# Editing an antibody against the toxin RelE

The target is the addiction module toxin RelE from Candidatus Sungbacteria, or possibly one domain of it.

Target sequence: MNSNGNWRISITEGARKSIKRLPRHDRERVERAIDEMEKDPFRGDVVNLKGEEDTWRRRVGSYRLLFKVLSKERAIFVREVKRRTSSTY

Starting antibody Fv, numbered sequentially along each chain: VH: QVQLQQSGAELAKPGASVNLSCKASGYTYTRYYMHWVKQRPGQGLEWIGYINENYGNTSYNQQFKDKATLTADKSSSTAYMQLSRLTYEDSSVYYCARKYKWYFVLTPTEHVWGTGTTVTVSS VL: DVLMTQIPLSLPVSLGDQASISCRSSQNLPDEPFINFLEWYLQKPGQSPKLLIYKISDRASGVPDRFSGSGSGTDFTLKISRVEAEDLGVYYCFQDFVGPATFGSGTKLEIK

Structure prediction before any mutation:
């Protein structure tokens, strides 16, 4: 993994719409997390999803970012932005 | 309204270096990439590269990676391009262009181009 | 690197004609489910380029509805339903999807 170059960021329309609908504080936090991935997609609270070799999940406060990393293309594709749901009482 | 102010024309000799600047007069510089574009007289547009001004990381057209160096100063909202080892083929108009990052952008006014800086390389 | 080829290089028209400009990429530029950053610019003589179309088909602010963009994969088209004098100049497609961004070769729209 070469950490010295730019990663190109793209996003699904669904994920973009989800971000636009967030309260301003949450939107800015998620947007900043995505912007930081351009430098290094693997830094921070990130896990690889089992069964999908190029798919990762990043935690950002109350939200999860689901994204793909295409190392040959040096690209990151943000698929989903969802609120983390907890049913623990 | 956001405007991009580019530095004045440059006259240089072969082998020299020049520094071009591009200053954003608006606010919200953190939501954009700054792109640089070359256009020789009567020719098409050539993409040089961009910089993410938040983190200083860059992406270059391979043809320009040994020619151009992109930097930015967030505190002054200014992006810079240094052209090194100038040759006659570097004589061109150079544009800066601010392009929005899709995941930040809410308005269509975010694509702004500077008026260009002419660089002339002659003996 | 993605090569963008435009056809034609020169397009002479009469005012009021429909114009069609083609842009072909050397690599597939998929648009589903991801946003494709395929753009069209107009550069008038002595001016900076101006954005017309982004995301293949979305018009930028202030761009008349006689301009439309379409396409997918490797083939993209800009159409002008009724050419006006203010539409004359050089049109460029631009991809900023993956890898180094690239401009098309340009198409000059000019009066017959």
């Amino acid at each position: 993994m070469n950490s010295n170059g730019n990663w190109r960021i793209s996003i699904t329309e669904g994920a973009r719409k989800s971000i636009k609908r967030l309260p301003r504080h949450d939107r800015e936090r998620v947007e900043r997390a995505i912007d930081e991935m351009e430098k290094d997609p693997f830094r921070g609270d990130v896990v690889n999803l089992k069964g999908e070799e190029d798919t990762w999940r990043r935690r950002v406060g109350s939200y999860r970012l689901l994204f793909k990393v295409l190392s040959k293309e040096r690209a990151i594709f943000v698929r989903e932005v969802k609120r983390r749901t907890s049913s623990t009482y | 309204q956001v405007q991009l102010q580019q530095s004045g024309a440059e006259l240089a000799k072969p082998g020299a270096s020049v520094n071009l600047s591009c200053k954003a007069s608006g606010y919200t510089y953190t939501r954009y990439y700054m792109h640089w574009v070359k256009q020789r007289p009567g020719q098409g547009l050539e993409w040089i590269g961009y910089i993410n001004e938040n983190y200083g990381n860059t992406s270059y057209n391979q043809q320009f990676k040994d020619k151009a160096t992109l930097t930015a100063d967030k505190s002054s909202s200014t992006a810079y391009m240094q052209l090194s080892r100038l040759t006659y083929e570097d004589s061109s108009v150079y544009y800066c262009a601010r392009k929005y990052k899709w995941y930040f952008v809410l308005t269509p006014t975010e694509h702004v181009w500077g008026t260009g800086t002419t660089v002339t390389v002659s003996s | 690197d993605v090569l963008m080829t435009q056809i034609p290089l020169s397009l002479p028209v009469s005012l009021g004609d429909q114009a069609s400009i083609s842009c072909r990429s050397s690599q597939n530029l998929p648009d589903e489910p991801f946003i494709n950053f395929l753009e069209w610019y107009l550069q008038k003589p002595g001016q900076s380029p101006k954005l017309l179309i982004y995301k293949i088909s979305d018009r930028a602010s202030g761009v008349p509805d006689r301009f439309s963009g379409s396409g997918s994969g490797t083939d993209f088209t800009l159409k002008i339903s009724r050419v006006e004098a203010e539409d004359l100049g050089v049109y460029y497609c631009f991809q900023d999807f993956v890898g180094p961004a690239t401009f098309g070769s340009g198409t000059k729209l000019e009066i017959k």

All structures and outcomes here come from computer predictions, not from measurements.

## Round 1: heavy-chain Y55S + Y103G

Heavy-chain Y55 rests against target D35 and E36. Heavy-chain Y103 touches target I9, I34 and D35, hydrogen bonding to the last. With both rings removed, predicted binding is essentially unchanged, and the starting design remains the parent sequence.

S55 still touches target D35, while G103 has no stable contact. The antibody shifts and heavy-chain R31 settles against target E31, so rearrangement may offset the losses.

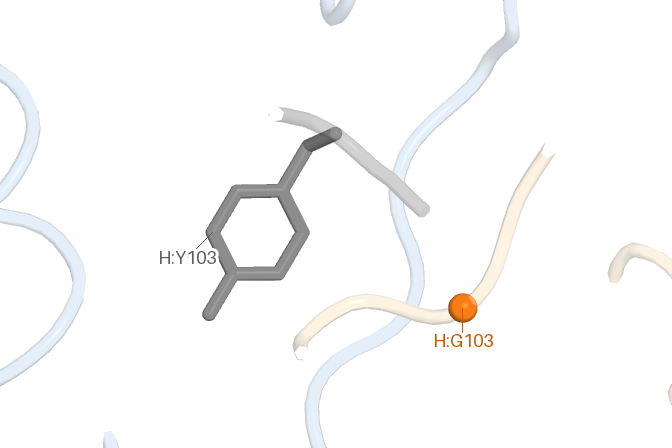
Heavy-chain Y103G, with the old binder overlaid on the new pose (old residue gray, new orange); target residues, otherwise blue, are too distant to appear. Only one of the repeated predictions is pictured each time, with dashes for its possible hydrogen bonds; the discussion ignores those that don't recur across predictions.

## Round 2: heavy-chain Y50F + Y103I

Heavy-chain Y50 hydrogen bonds to target N6 and E38, and heavy-chain Y103 to target D35. The modelled interaction gets weaker, and the pair is dropped.

The variant cannot be placed reliably on the target. Neither replacement has a hydroxyl, so lost hydrogen bonds are plausible, particularly at position 50, since round 1 tolerates losing Y103.

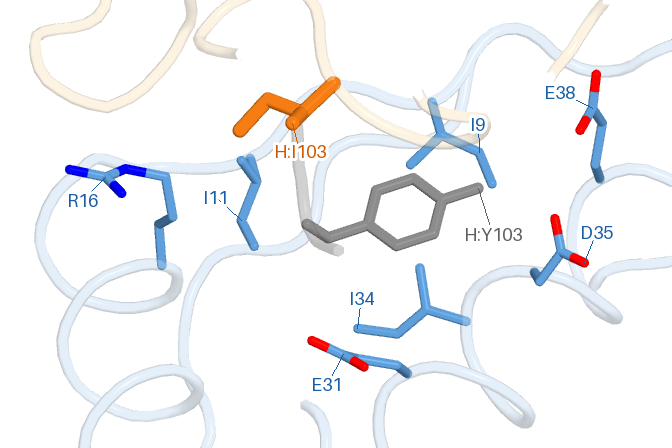
Heavy-chain Y103I overlaid on the earlier pose, near target I9, I34 and D35.

## Round 3: heavy-chain Y50I + N57H

Both original residues lie in CDR-H2 and hydrogen bond to target N6, with Y50 also reaching target E38. Computed binding goes down, so the parent sequence stays.

No dependable pose emerges. Isoleucine's side chain cannot hydrogen bond and histidine differs in shape from asparagine, so either could upset this polar patch.

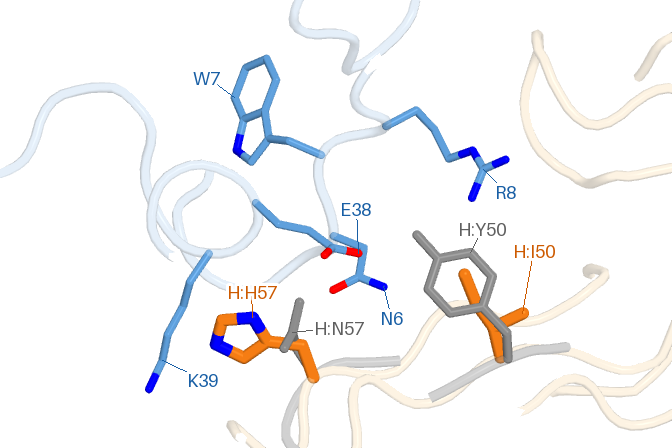
Heavy-chain Y50I + N57H overlaid on the earlier pose, near target N6, R8 and E38.

## Round 4: heavy-chain Y103S + L106N

In CDR-H3, Y103 lies against target I9, I34 and D35, whereas L106 has no persistent partner. This pair is predicted to diminish binding and is discarded.

Neither new residue holds a contact, the pose moves, and heavy-chain N52 loses its hydrogen bond to target D35. Given round 1, the missing ring alone is an incomplete explanation.

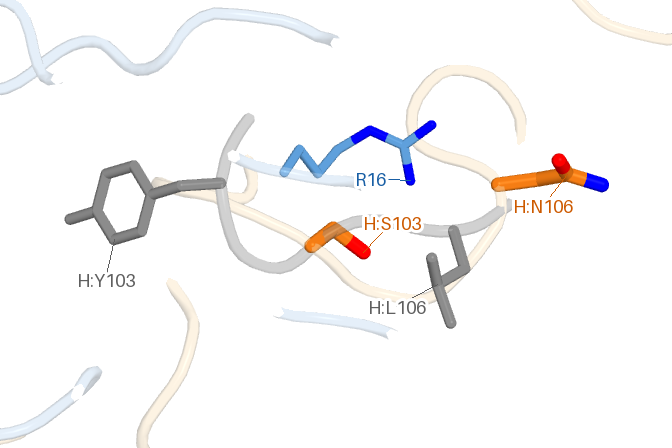
Heavy-chain Y103S + L106N near target R16, with the old binder overlaid on the new pose.

## Round 5: heavy-chain F104I + light-chain F34Y

Heavy-chain F104 leans on the target helix at E31 and D35, and light-chain F34 meets target T12, F77 and R79. Predicted binding is reduced, and neither edit is kept.

I104 touches target I11 and R16 instead. Y34 retains target F77 and makes a backbone hydrogen bond to S10, but leaves T12 and R79. The new contacts apparently fail to repay the lost aromatic packing.

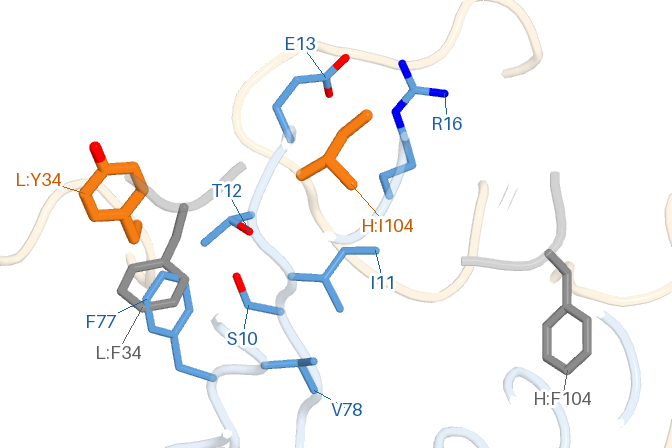
Heavy-chain F104I + light-chain F34Y with target S10, I11, R16 and F77.

## Round 6: light-chain F37L + D96A

Light-chain F37 grazes target I9 and S10, while light-chain D96 holds target R8 through a salt bridge and a backbone hydrogen bond. The variant is inferior by the score and is set aside.

Its placement is too uncertain to read contacts from. Alanine cannot pair with arginine's positive charge, a likely cost, although F37L may contribute.

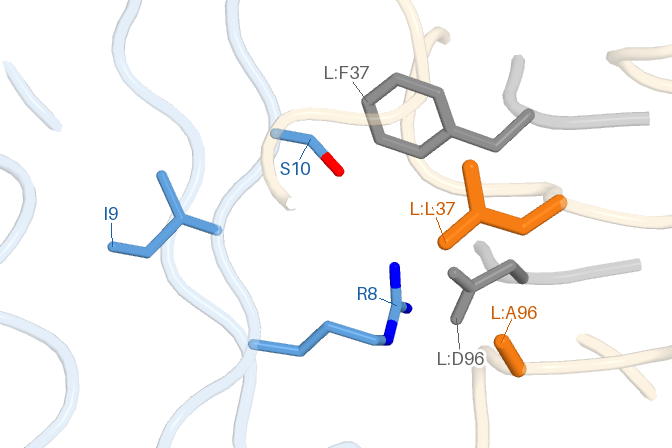
Light-chain F37L + D96A beside target R8, I9 and S10.

## Round 7: light-chain E32G + F97M

Light-chain E32 has no regular target contact, and light-chain F97 only brushes target R8. Computed binding goes down, leaving the parent sequence in place.

The pose shifts, with M97 hydrogen bonding to target R8 through its backbone and G32 unengaged. These contacts do not explain the decline, though glycine might loosen CDR-L1.

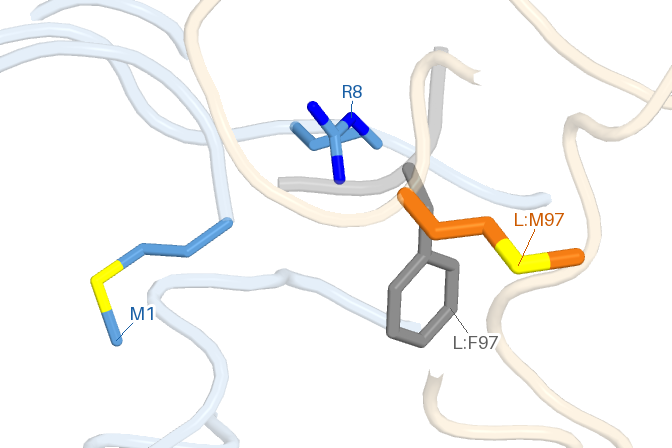
Light-chain F97M near target M1 and R8, with the old binder overlaid on the new pose.

## Round 8: heavy-chain N54Y + light-chain D96Y

Heavy-chain N54 hydrogen bonds to target D35, and light-chain D96 pairs with target R8. With tyrosine at both sites, the modelled interaction gets weaker, and the edits are dropped.

In the shifted pose, Y54 has no lasting contact and heavy-chain Y50 loses its bond to target N6. Y96 lies against target R8 and keeps the backbone bond, but packing probably substitutes poorly for the lost polar interactions.

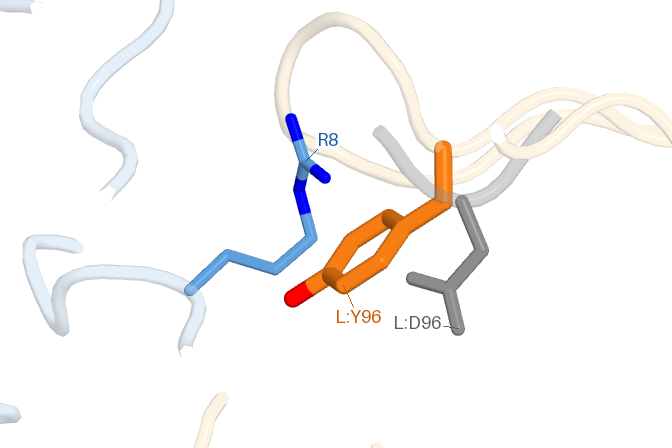
Light-chain D96Y beside target R8, with the old binder overlaid on the new pose.

## Round 9: heavy-chain Y50S + N52V

Heavy-chain Y50 and N52 both hydrogen bond to target E38, and to target N6 and D35 respectively. Predicted binding is greatly reduced, and the parent sequence stands.

There is no trustworthy pose to inspect. Serine is probably too short to replace tyrosine, and valine is nonpolar, so together they may dismantle the network around target E38.

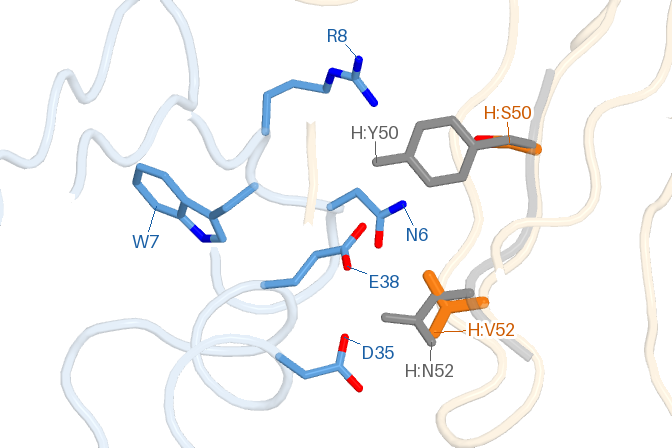
Heavy-chain Y50S + N52V overlaid on the earlier pose, near target N6, D35 and E38.

## Round 10: light-chain P33E + V98F

Light-chain P33 sits against target T12, and light-chain V98 scarcely reaches target R8. The pair is predicted to boost binding, and this variant becomes the parent sequence.

E33 makes a backbone-to-backbone hydrogen bond with target E13, which may reflect the amide hydrogen that proline lacks. F98 covers target E73, A75 and F77, a partly hydrophobic patch suited to a large ring, and light-chain F97 now meets target S10. Either edit could account for the gain.

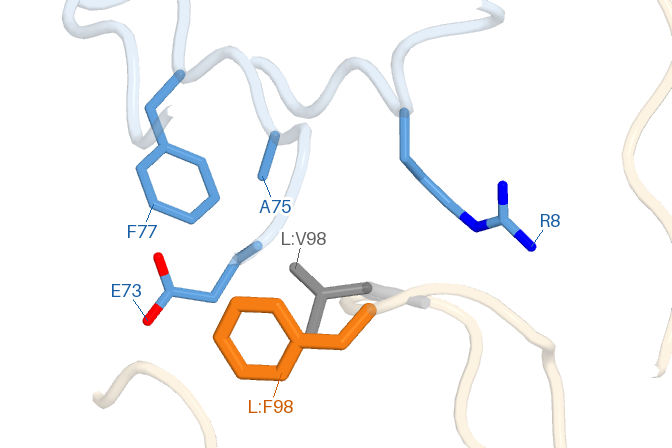
Light-chain V98F with target R8, E73, A75 and F77.

## Round 11: heavy-chain Y103F + light-chain F98G

In the new parent sequence, heavy-chain Y103 contacts target I11, E31 and I34, while light-chain F98 covers target E73, A75 and F77. Computed binding goes down sharply, and both edits are rejected.

The prediction settles on no reliable arrangement. Glycine removes the newly gained ring, a likely cause, but the effect of losing the tyrosine hydroxyl cannot be separated out.

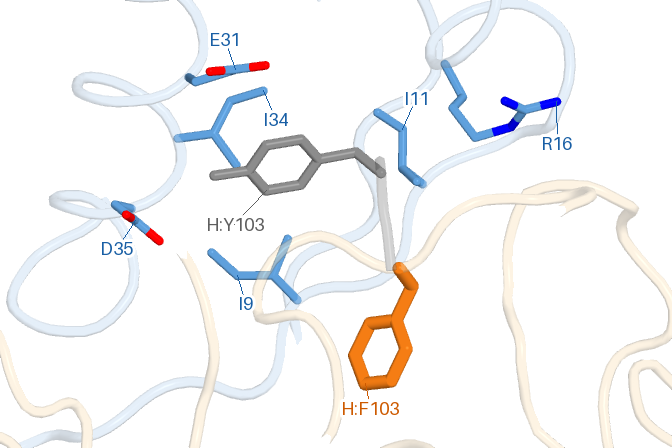
Heavy-chain Y103F overlaid on the earlier pose, near target I11, E31 and I34.

## Round 12: heavy-chain V105D + light-chain D96P

Heavy-chain V105 makes glancing contact with target R16, and light-chain D96 forms its salt bridge with target R8. The result is inferior by the score and is not carried forward.

D105 gains a salt bridge to target K20, while P96 offers target R8 only a backbone hydrogen bond. The new charge pair may be worth less than the old one, or proline may strain CDR-L3.

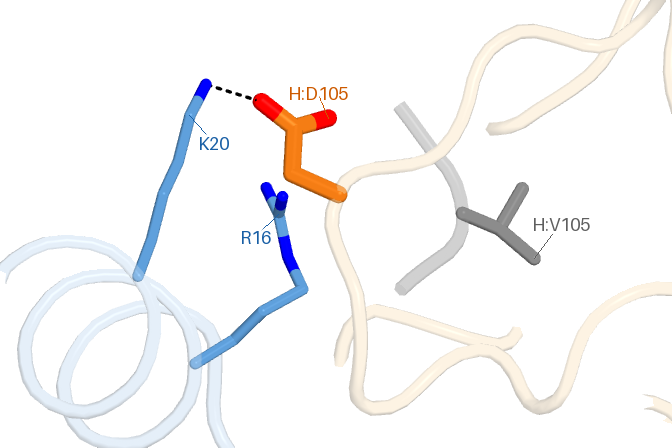
Heavy-chain V105D with target R16 and K20.

## Round 13: light-chain F97M + G99L

Light-chain F97 rests on target S10, and light-chain G99 just skims target R8. Predicted binding is improved, so both edits enter the parent sequence.

M97 meets target F77, and L99 lies against target R8, plausibly adding nonpolar contact that glycine cannot supply. Heavy-chain Y50, Y55 and S59 also gain packing against target E38, K39 and N6 respectively. F97M belongs to an inferior pair in round 7, so the benefit may come from G99L or depend on the changed neighbours.

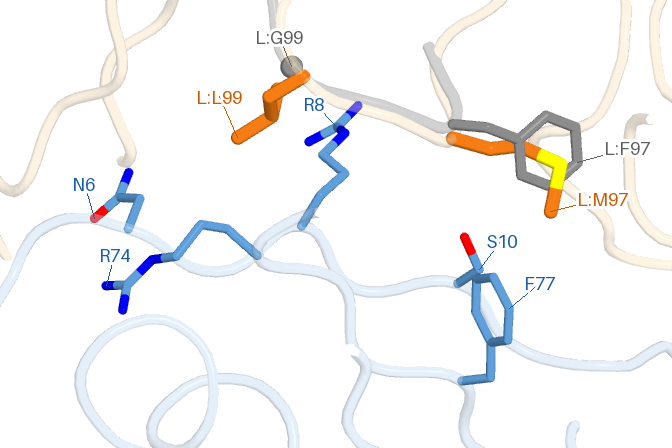
Light-chain F97M + G99L with target R8, S10 and F77.

## Round 14: heavy-chain Y55Q + light-chain I35V

Heavy-chain Y55 spans target D35, E36 and K39. Light-chain I35 touches target I11, E13 and R16, bonding backbone to backbone with I11. Predicted binding is about unchanged, and the parent sequence is retained.

Q55 keeps target D35 and K39 and adds hydrogen bonds to D35, perhaps compensating for the ring. V35 preserves isoleucine's contacts, as suits a similar branched side chain.

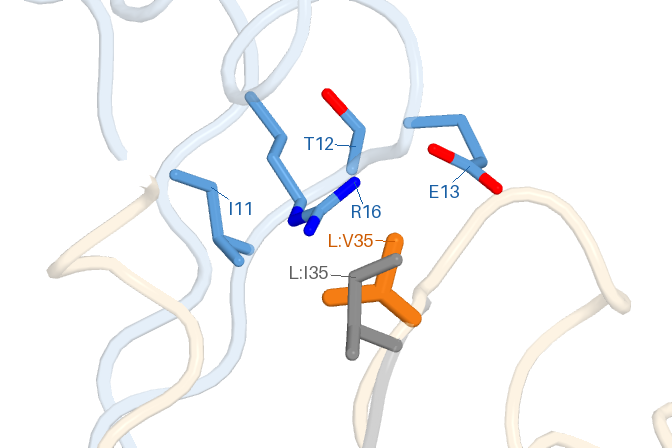
Light-chain I35V with target I11, T12, E13 and R16.

## Round 15: heavy-chain Y50H + N52R

Heavy-chain Y50 now touches target R8 and hydrogen bonds to E38, while heavy-chain N52 bonds to target D35 and E38. The modelled interaction gets weaker, and the pair is discarded.

R52 forms salt bridges with both acids, and heavy-chain R31 and K101 gain others. However, H50 disengages, heavy-chain Y55 leaves target E36 and K39, and heavy-chain N57 loses its bond to target N6. Complementary charge seems unable to replace a close fit here.

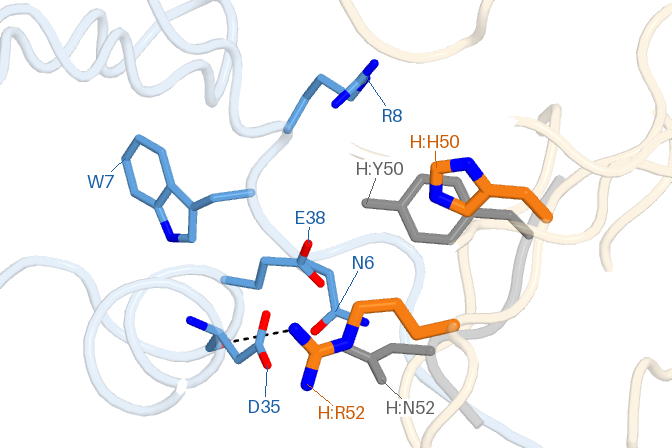
Heavy-chain Y50H + N52R with target N6, R8, D35 and E38.

## Round 16: heavy-chain Y33L + Y55A

Heavy-chain Y33 presses against target E38 and hydrogen bonds to it, and heavy-chain Y55 covers target D35, E36 and K39. These edits are predicted to diminish binding and are not adopted.

L33 only brushes target R8, and A55 hardly reaches target K39. Heavy-chain W102 trades target R8 and I9 for E31 and I34. Since position 55 tolerates serine and glutamine in other pairs, losing Y33 is the likelier cause, though this is not isolated.

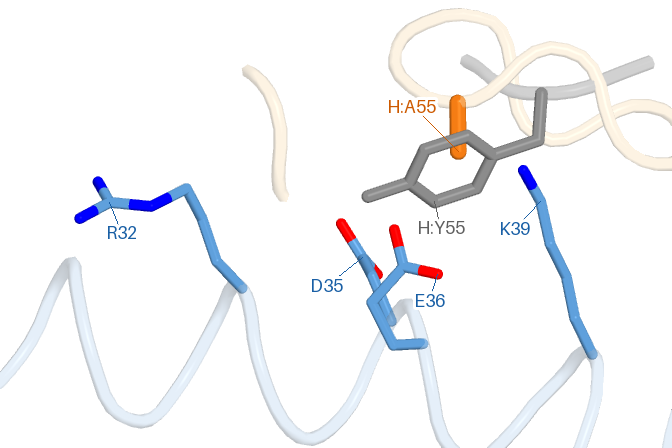
Heavy-chain Y55A with target R32, D35, E36 and K39.

## The final design and what the target wants

The best design comes from round 13 and carries light-chain P33E + F97M + V98F + G99L, with the heavy chain unchanged. It is far superior to the start by the score, and its interface is predicted with moderate confidence.

Final sequence: VH: QVQLQQSGAELAKPGASVNLSCKASGYTYTRYYMHWVKQRPGQGLEWIGYINENYGNTSYNQQFKDKATLTADKSSSTAYMQLSRLTYEDSSVYYCARKYKWYFVLTPTEHVWGTGTTVTVSS VL: DVLMTQIPLSLPVSLGDQASISCRSSQNLPDEEFINFLEWYLQKPGQSPKLLIYKISDRASGVPDRFSGSGSGTDFTLKISRVEAEDLGVYYCFQDMFLPATFGSGTKLEIK

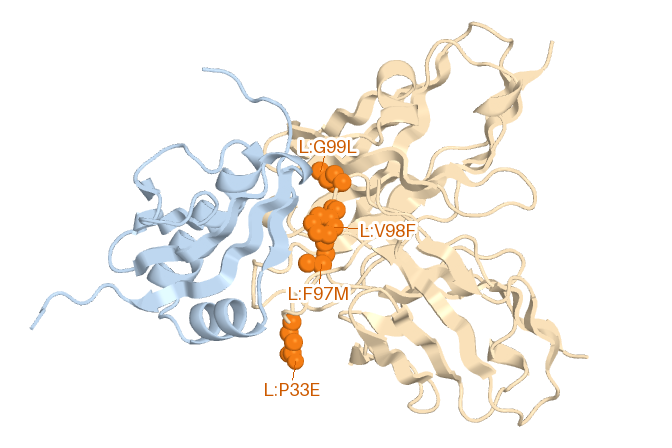
The final complex, with the target pale blue, the binder pale orange and side chains that differ from the start as orange spheres.

Because every edit comes paired, preferences at single positions are inferences. Around target D35 and E38, the predictions favor hydrogen-bonding side chains of the original size: heavy-chain Y33, Y50 and N52. Heavy-chain K101 adds a positive charge, and F104 an aromatic ring, against the same helix.

Along the target's strands, they favor an acid at light-chain 96 for target R8, followed by substantial nonpolar side chains: light-chain M97, F98 and L99, which together cover target R8, A75 and F77. Light-chain F34 adds aromatic packing, while light-chain E33 and I35 pair with the target's backbone.

Heavy-chain 55 and light-chain 35 appear more forgiving, and the evidence at heavy-chain 103 is mixed. The predictions argue against replacing heavy-chain Y50, neutralizing light-chain D96, stripping the ring from light-chain F98, or adding salt bridges at the expense of established contacts.